Student: The target is a spore coat protein: MNQLTIRELTMMEDELRAEQITGKTLNWCASQCQDTSTRELLEQMAEQHQLRIAELSQYFNRTNHVQ

The starting binder is a nanobody, numbered sequentially: QVQLVESGGGLVQAGDSLRLSCAASGLISSINVMGWFRQAPGREREFVASISRSGRTAYGTDSVKGRFAISRDNAKNTMYLQMNSLKPEDTAVYYCAALDVNSPRPGYLYWGQGTQVTVSS

Tutor: Every structure and outcome here is computed rather than measured.

Student: The first candidate changes the binder's T to W at position 57 and D to N at position 100. T57, in CDR2, grazes target L51, while D100, in CDR3, has no steady contact.

Tutor: It is predicted to bind better and becomes the baseline. The pose shifts, and W57 lies against target Q44, E47, Q48 and L51, hydrogen bonding to the Q44 backbone. N100 still makes no steady contact. The broad ring plausibly helps, but the substitutions aren't tested separately.

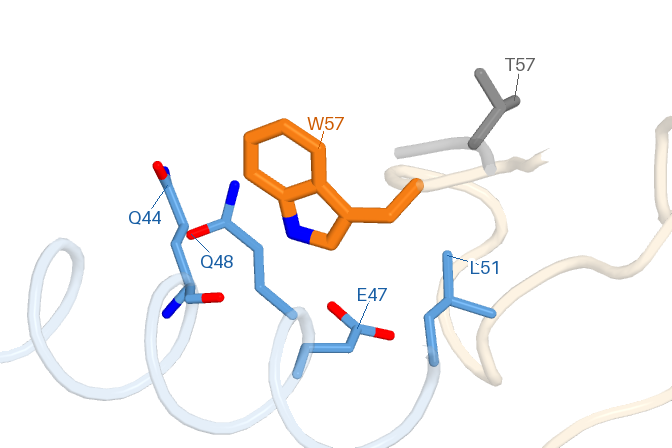
T to W at position 57 near target Q44, E47, Q48 and L51, with the old side chain gray, the new orange and target residues blue. The close-ups each come from a single predicted structure, whose polar contacts are dashed; the description keeps to bonds found in a majority of the models.

Student: What about A to I at position 58 and L to I at position 109? A58 only brushes target L51, and L109 has no steady partner.

Tutor: Predicted affinity is about level, so the baseline stays. Neither isoleucine gains a contact, probably because both sit at the margins of the interface.

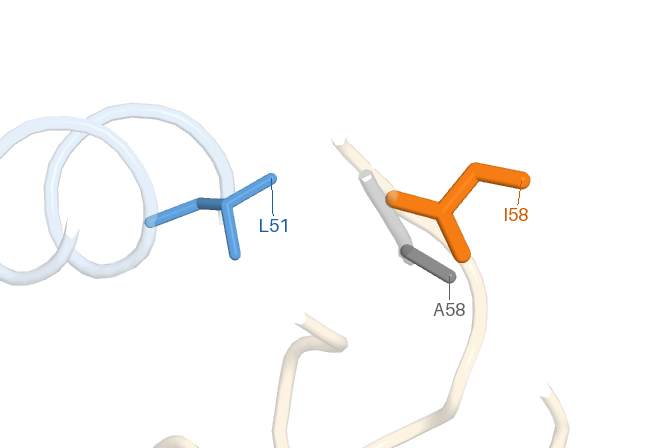
A to I at position 58, beside target L51.

Student: And L to D at position 99, where the CDR3 leucine rests on target A54?

Tutor: That is expected to hurt badly, leaving no reliable binding pose. Burying a carboxylate against alanine's methyl group would likely cost it water without supplying a partner.

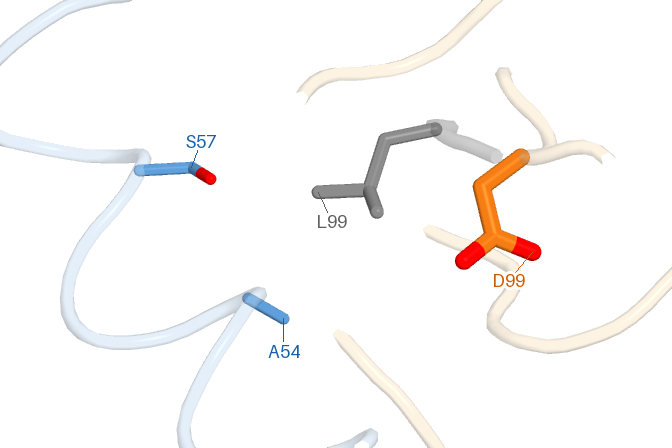
L to D at position 99, near target A54 and S57.

Student: In CDR2, take S to D at position 50 and S to L at position 52. S50 skims target L51; S52 touches it and hydrogen bonds to target E47.

Tutor: Predicted affinity rises, and both carry forward. L52 nestles against target E47, Q50 and L51, while D50 only grazes L51 and A54. Added nonpolar contact may outweigh the lost hydrogen bonds, including W57's, though neither substitution is isolated.

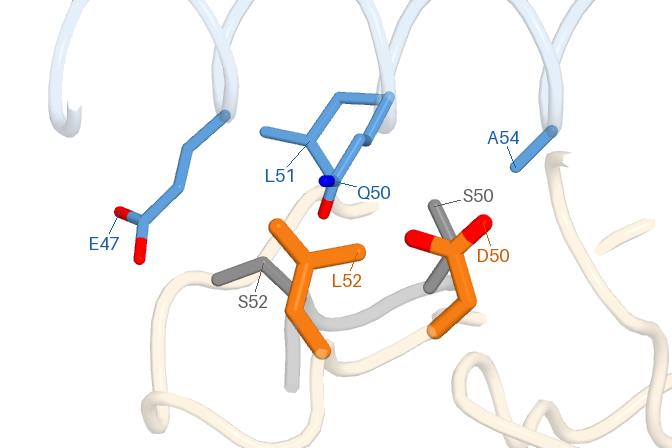
S to L at position 52 and S to D at position 50, with target E47, Q50, L51 and A54.

Student: Suppose that lightly touching aspartate changes again, D to V at position 50?

Tutor: This is predicted to stabilize the complex, giving a new baseline. V50 sits against target A54, and the binder's Y108 gains contact with target Q58 and a hydrogen bond to the A54 backbone. A small hydrophobic group seems to suit this spot better than a charge.

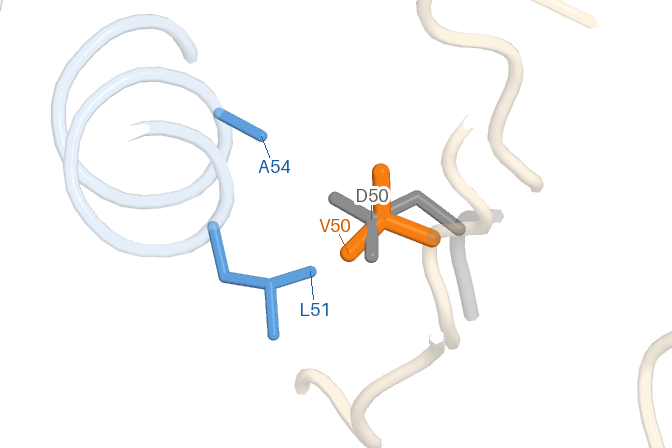
D to V at position 50, beside target L51 and A54.

Student: How does P to S at position 106 fare? That CDR3 proline leans on target F60.

Tutor: It is predicted to bind far worse, with no dependable pose. Serine probably offers too little nonpolar surface for the aromatic ring.

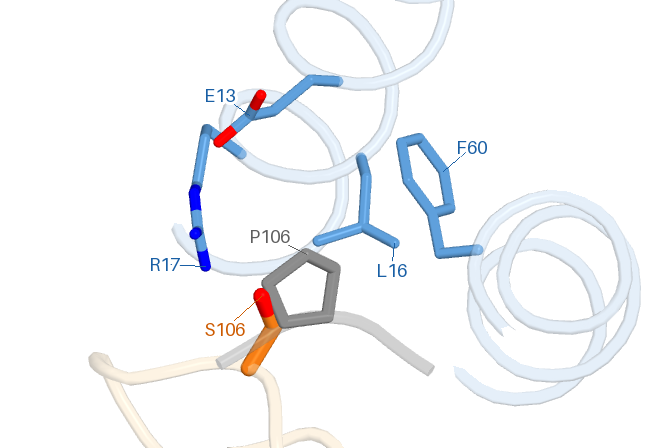
P to S at position 106, overlaid on the baseline pose near target E13, L16, R17 and F60.

Student: Consider R to K at position 56 with G to A at position 107. R56 lies against target E47 and L51; G107 brushes target S57, F60 and N61.

Tutor: Predicted affinity falls, so the baseline holds. Both new residues keep those contacts, but binder P106 moves from target F60 to L16 and I53, S103 loses its backbone bond to target R17, and W111 leaves target N61. The added methyl may disturb CDR3, though lysine could contribute.

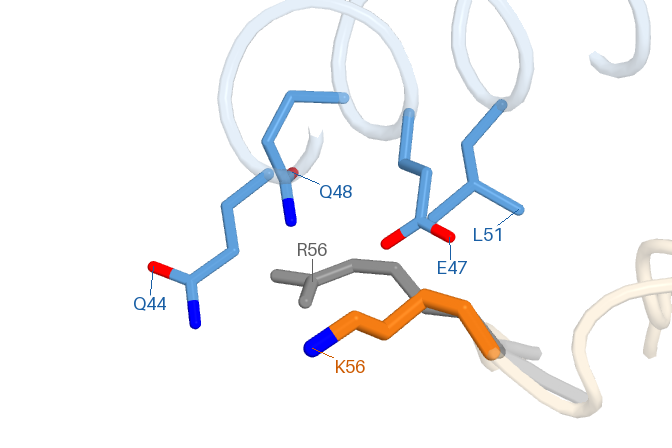
R to K at position 56, near target Q44, E47, Q48 and L51.

Student: What of S to D at position 54, R to Y at position 105 and G to A at position 107? S54 hydrogen bonds to target E47, R105 grazes target R17, and G107 has those same light contacts.

Tutor: Together they are predicted to destabilize the complex severely, and no trustworthy pose emerges. Aspartate might repel E47, and A107 is again suspect, but the blame can't be divided.

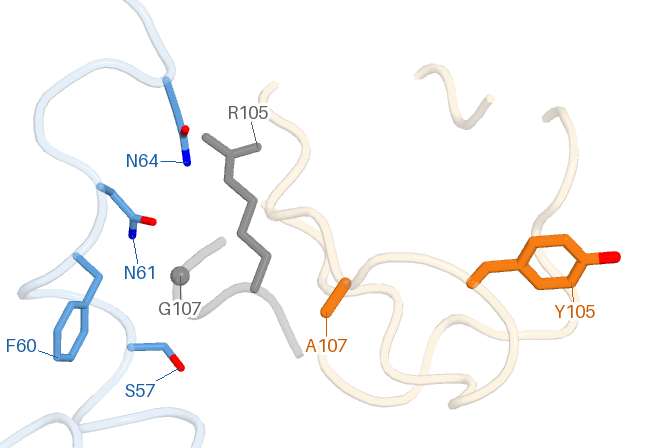
G to A at position 107 and R to Y at position 105, overlaid on the baseline pose near target S57, F60, N61 and N64.

Student: Now L to T at position 52, N to D at position 102 and Y to G at position 108. L52 contacts target E47, Q50 and L51, and N102 meets target K24. Y108 spans target A54, S57, Q58 and N61, with hydrogen bonds to A54 and N61.

Tutor: The candidate is predicted to bind much worse, without a credible pose. Shrinking the side chains at 52 and 108 probably removes too much packing, whatever aspartate might offer K24.

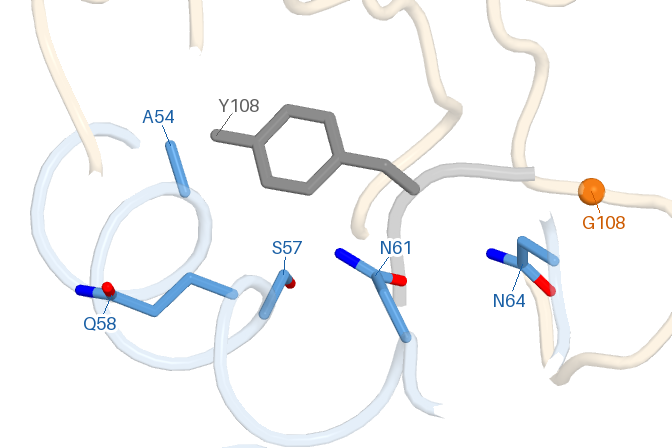
Y to G at position 108, overlaid on the baseline pose near target A54, S57, Q58, N61 and N64.

Student: And L to R at position 52 with V to L at position 101? L52 has the same partners; V101 touches target Q50 and I53, and its backbone bonds to target Q20.

Tutor: Predicted affinity falls steeply, and the pose becomes uncertain. Arginine may fit poorly beside L51 despite the nearby acid, or the longer leucine may crowd Q50 and I53.

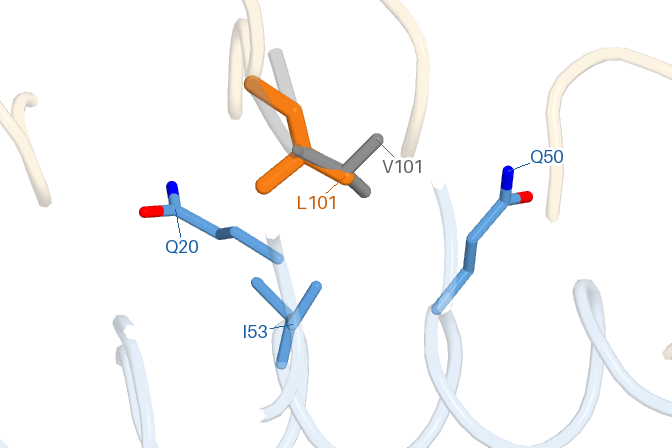
V to L at position 101, overlaid on the baseline pose near target Q20, Q50 and I53.

Student: What if L to T at position 52 accompanies Y to K at position 108, altering the contacts around target L51 and A54?

Tutor: That is expected to hurt greatly, with no convincing pose. Flexible, charged lysine is probably a poor replacement for a flat ring, although threonine could also be responsible.

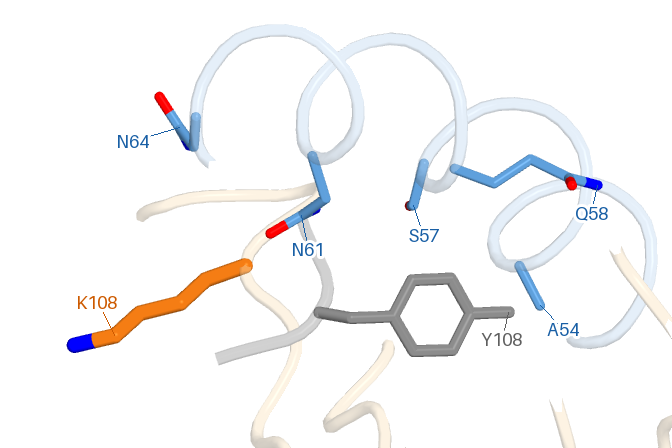
Y to K at position 108, near target A54, S57, Q58, N61 and N64.

Student: Take R to H at position 56, P to V at position 104 and Y to W at position 108. R56 touches target E47 and L51, P104's backbone bonds to target R17, and Y108 covers the target from A54 to N61.

Tutor: Predicted binding hardly changes, and the baseline stays. H56 hydrogen bonds to E47, V104 keeps the backbone bond, and W108 reproduces tyrosine's contacts. Another aromatic ring apparently serves at 108.

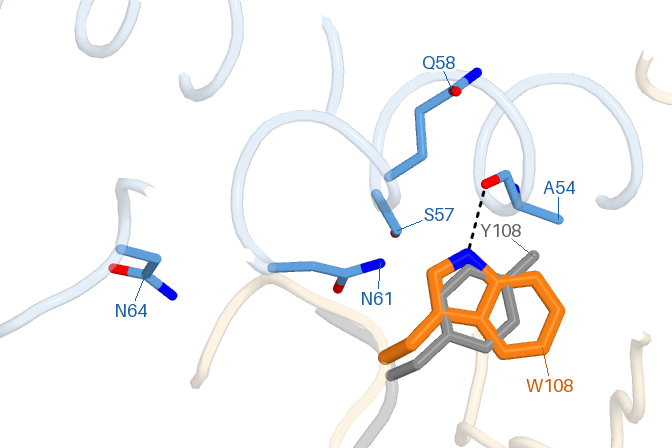
Y to W at position 108, with target A54, S57, Q58, N61 and N64.

Student: How about S to T at position 54, whose serine hydrogen bonds to target E47?

Tutor: It is predicted to bind about equally well and isn't kept. T54 retains the bond and adds packing, while binder R56 forms a salt bridge with E47. The preserved hydroxyl may explain the tolerance, but the extra contacts bring no clear gain.

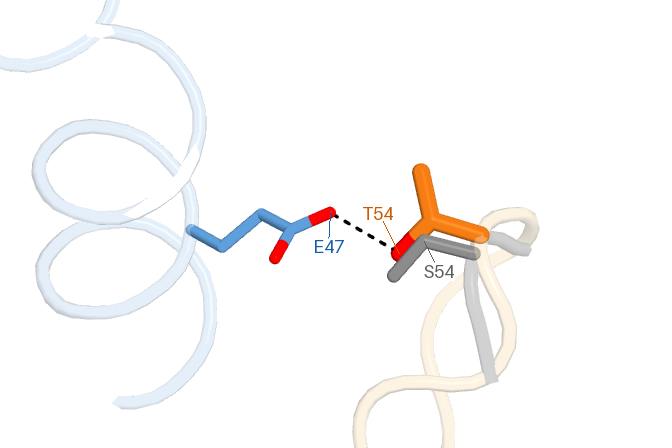
S to T at position 54, beside target E47.

Student: Then R to N at position 56, R to Y at position 105 and P to L at position 106? R56 rests on target E47 and L51, R105 skims target R17, and P106 meets target F60.

Tutor: These are expected to help, and all enter the baseline. N56 hydrogen bonds to E47, Y105 reaches target Q67, and L106 keeps F60 while adding target E13. Broader CDR3 packing is a plausible reason, though no single substitution can claim the credit.

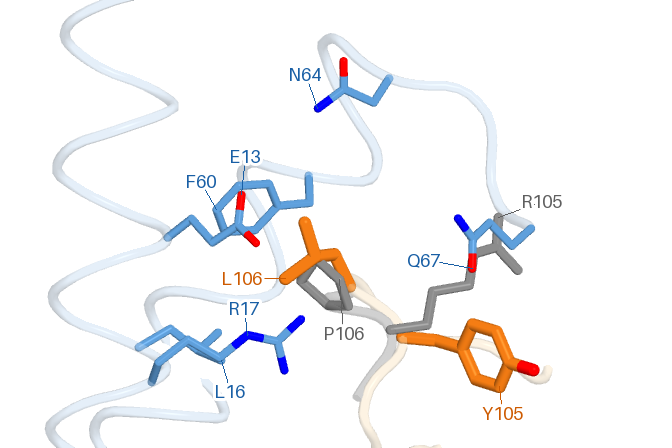
P to L at position 106 and R to Y at position 105, with target E13, L16, R17, F60, N64 and Q67.

Student: What happens with V to S at position 101, where valine sits against target Q50 and I53?

Tutor: Predicted affinity falls sharply, and no reliable pose remains. Serine could still offer the backbone bond to target Q20, so lost hydrophobic packing is the likelier cause.

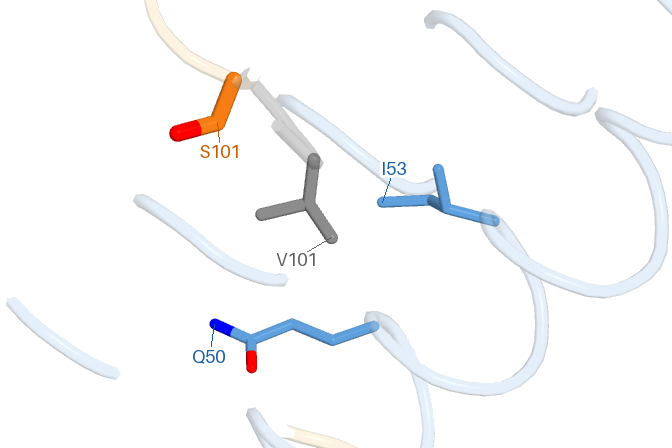
V to S at position 101, overlaid on the baseline pose near target Q50 and I53.

Student: And L to E at position 52 with N to I at position 102? The leucine contacts target E47, Q50 and L51, the asparagine target K24.

Tutor: The pair is predicted to destabilize the complex markedly, leaving its arrangement unclear. Glutamate would put negative charge beside E47, and isoleucine would remove a polar group near K24; either could matter.

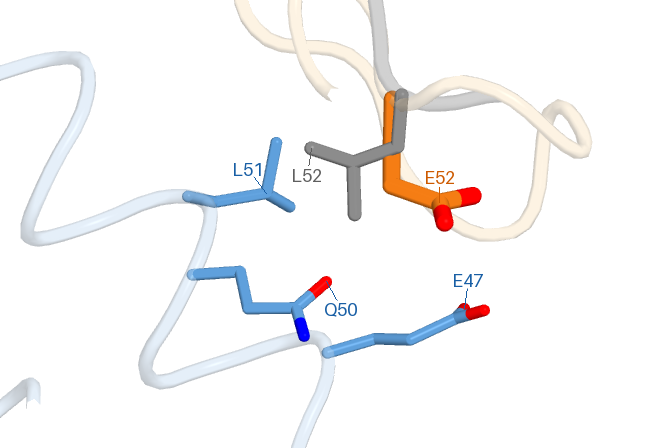
L to E at position 52, overlaid on the baseline pose near target E47, Q50 and L51.

Student: Consider V to I at position 33 and Y to I at position 108. V33, in CDR1, grazes target A54; Y108 lies across target A54, S57 and Q58, bonding to A54 and N61.

Tutor: This is predicted to bind far worse, with no settled pose. Isoleucine at 108 lacks tyrosine's flat face and hydrogen-bonding group, which may explain it, though crowding at 33 is possible.

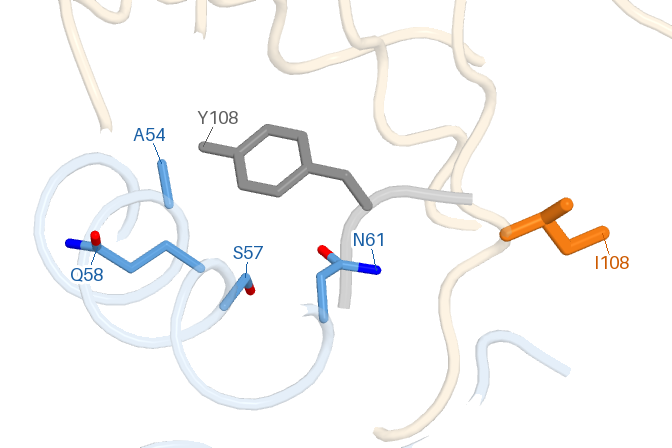
Y to I at position 108, overlaid on the baseline pose near target A54, S57, Q58 and N61.

Student: What about S to G at position 103 and Y to L at position 108? S103's backbone bonds to target R17 and Q20, and Y108 has the partners just named.

Tutor: They are expected to hurt considerably, and the pose is unresolved. Glycine may loosen the loop, while leucine probably cannot replace the ring.

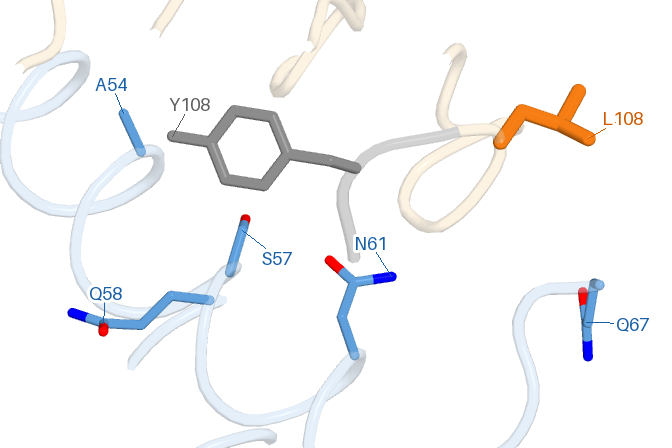
Y to L at position 108, overlaid on the baseline pose near target A54, S57, Q58, N61 and Q67.

Student: And W to M at position 57, N to F at position 102 and Y to I at position 108? W57 now only brushes target L51, N102 meets target K24, and Y108 lies along target A54, S57 and Q58.

Tutor: Predicted affinity falls a long way, without a dependable pose. Every nonaromatic replacement at 108 coincides with such a loss, making it the leading suspect, though it never changes alone.

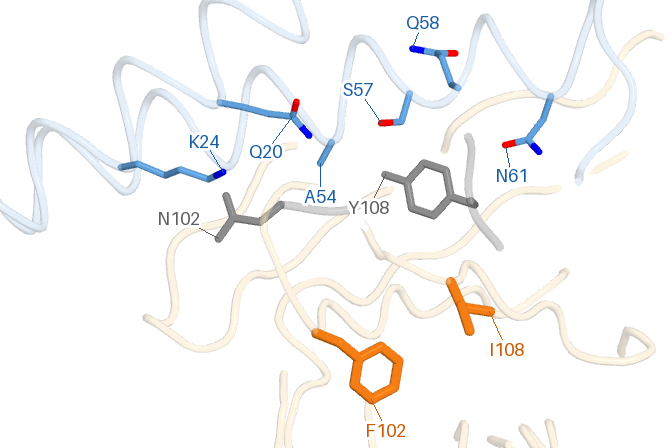
Y to I at position 108 and N to F at position 102, overlaid on the baseline pose near target Q20, K24, A54, S57, Q58 and N61.

Student: Which design comes out best overall?

Tutor: The baseline carrying V50, L52, N56, W57, N100, Y105 and L106. It is predicted to bind far better than the start, with a confidently modelled interface: QVQLVESGGGLVQAGDSLRLSCAASGLISSINVMGWFRQAPGREREFVAVILRSGNWAYGTDSVKGRFAISRDNAKNTMYLQMNSLKPEDTAVYYCAALNVNSPYLGYLYWGQGTQVTVSS

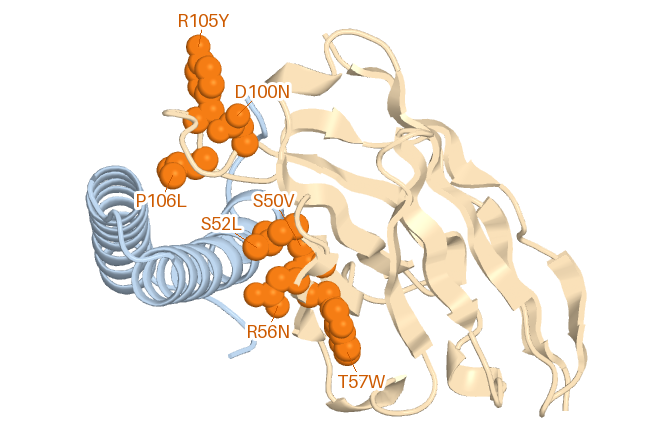
The final complex, with the target pale blue, the binder pale orange and side chains that differ from the start as orange spheres.

Student: So what does this target want from a binder?

Tutor: The predictions favor nonpolar packing along its helices: valine at binder position 50 against target A54, leucine at 52 beside L51, valine at 101 against Q50 and I53, and a hydrophobic residue at 106 on F60. At 108 they favor tyrosine or tryptophan, covering target A54, S57 and Q58.

Neutral hydrogen-bond donors at binder positions 54 and 56 suit target E47. The backbone of binder residues 101, 103 and 104 holds target Q20 and R17, while framework F37, F47 and W111 cover target E55, Q58 and N61.

The predictions most clearly disfavor aspartate at binder position 99 and serine at 101 or 106. With less certainty, because these come only in combinations, they argue against charged or small polar residues at 52, aspartate at 54, alanine at 107 and losing the aromatic ring at 108.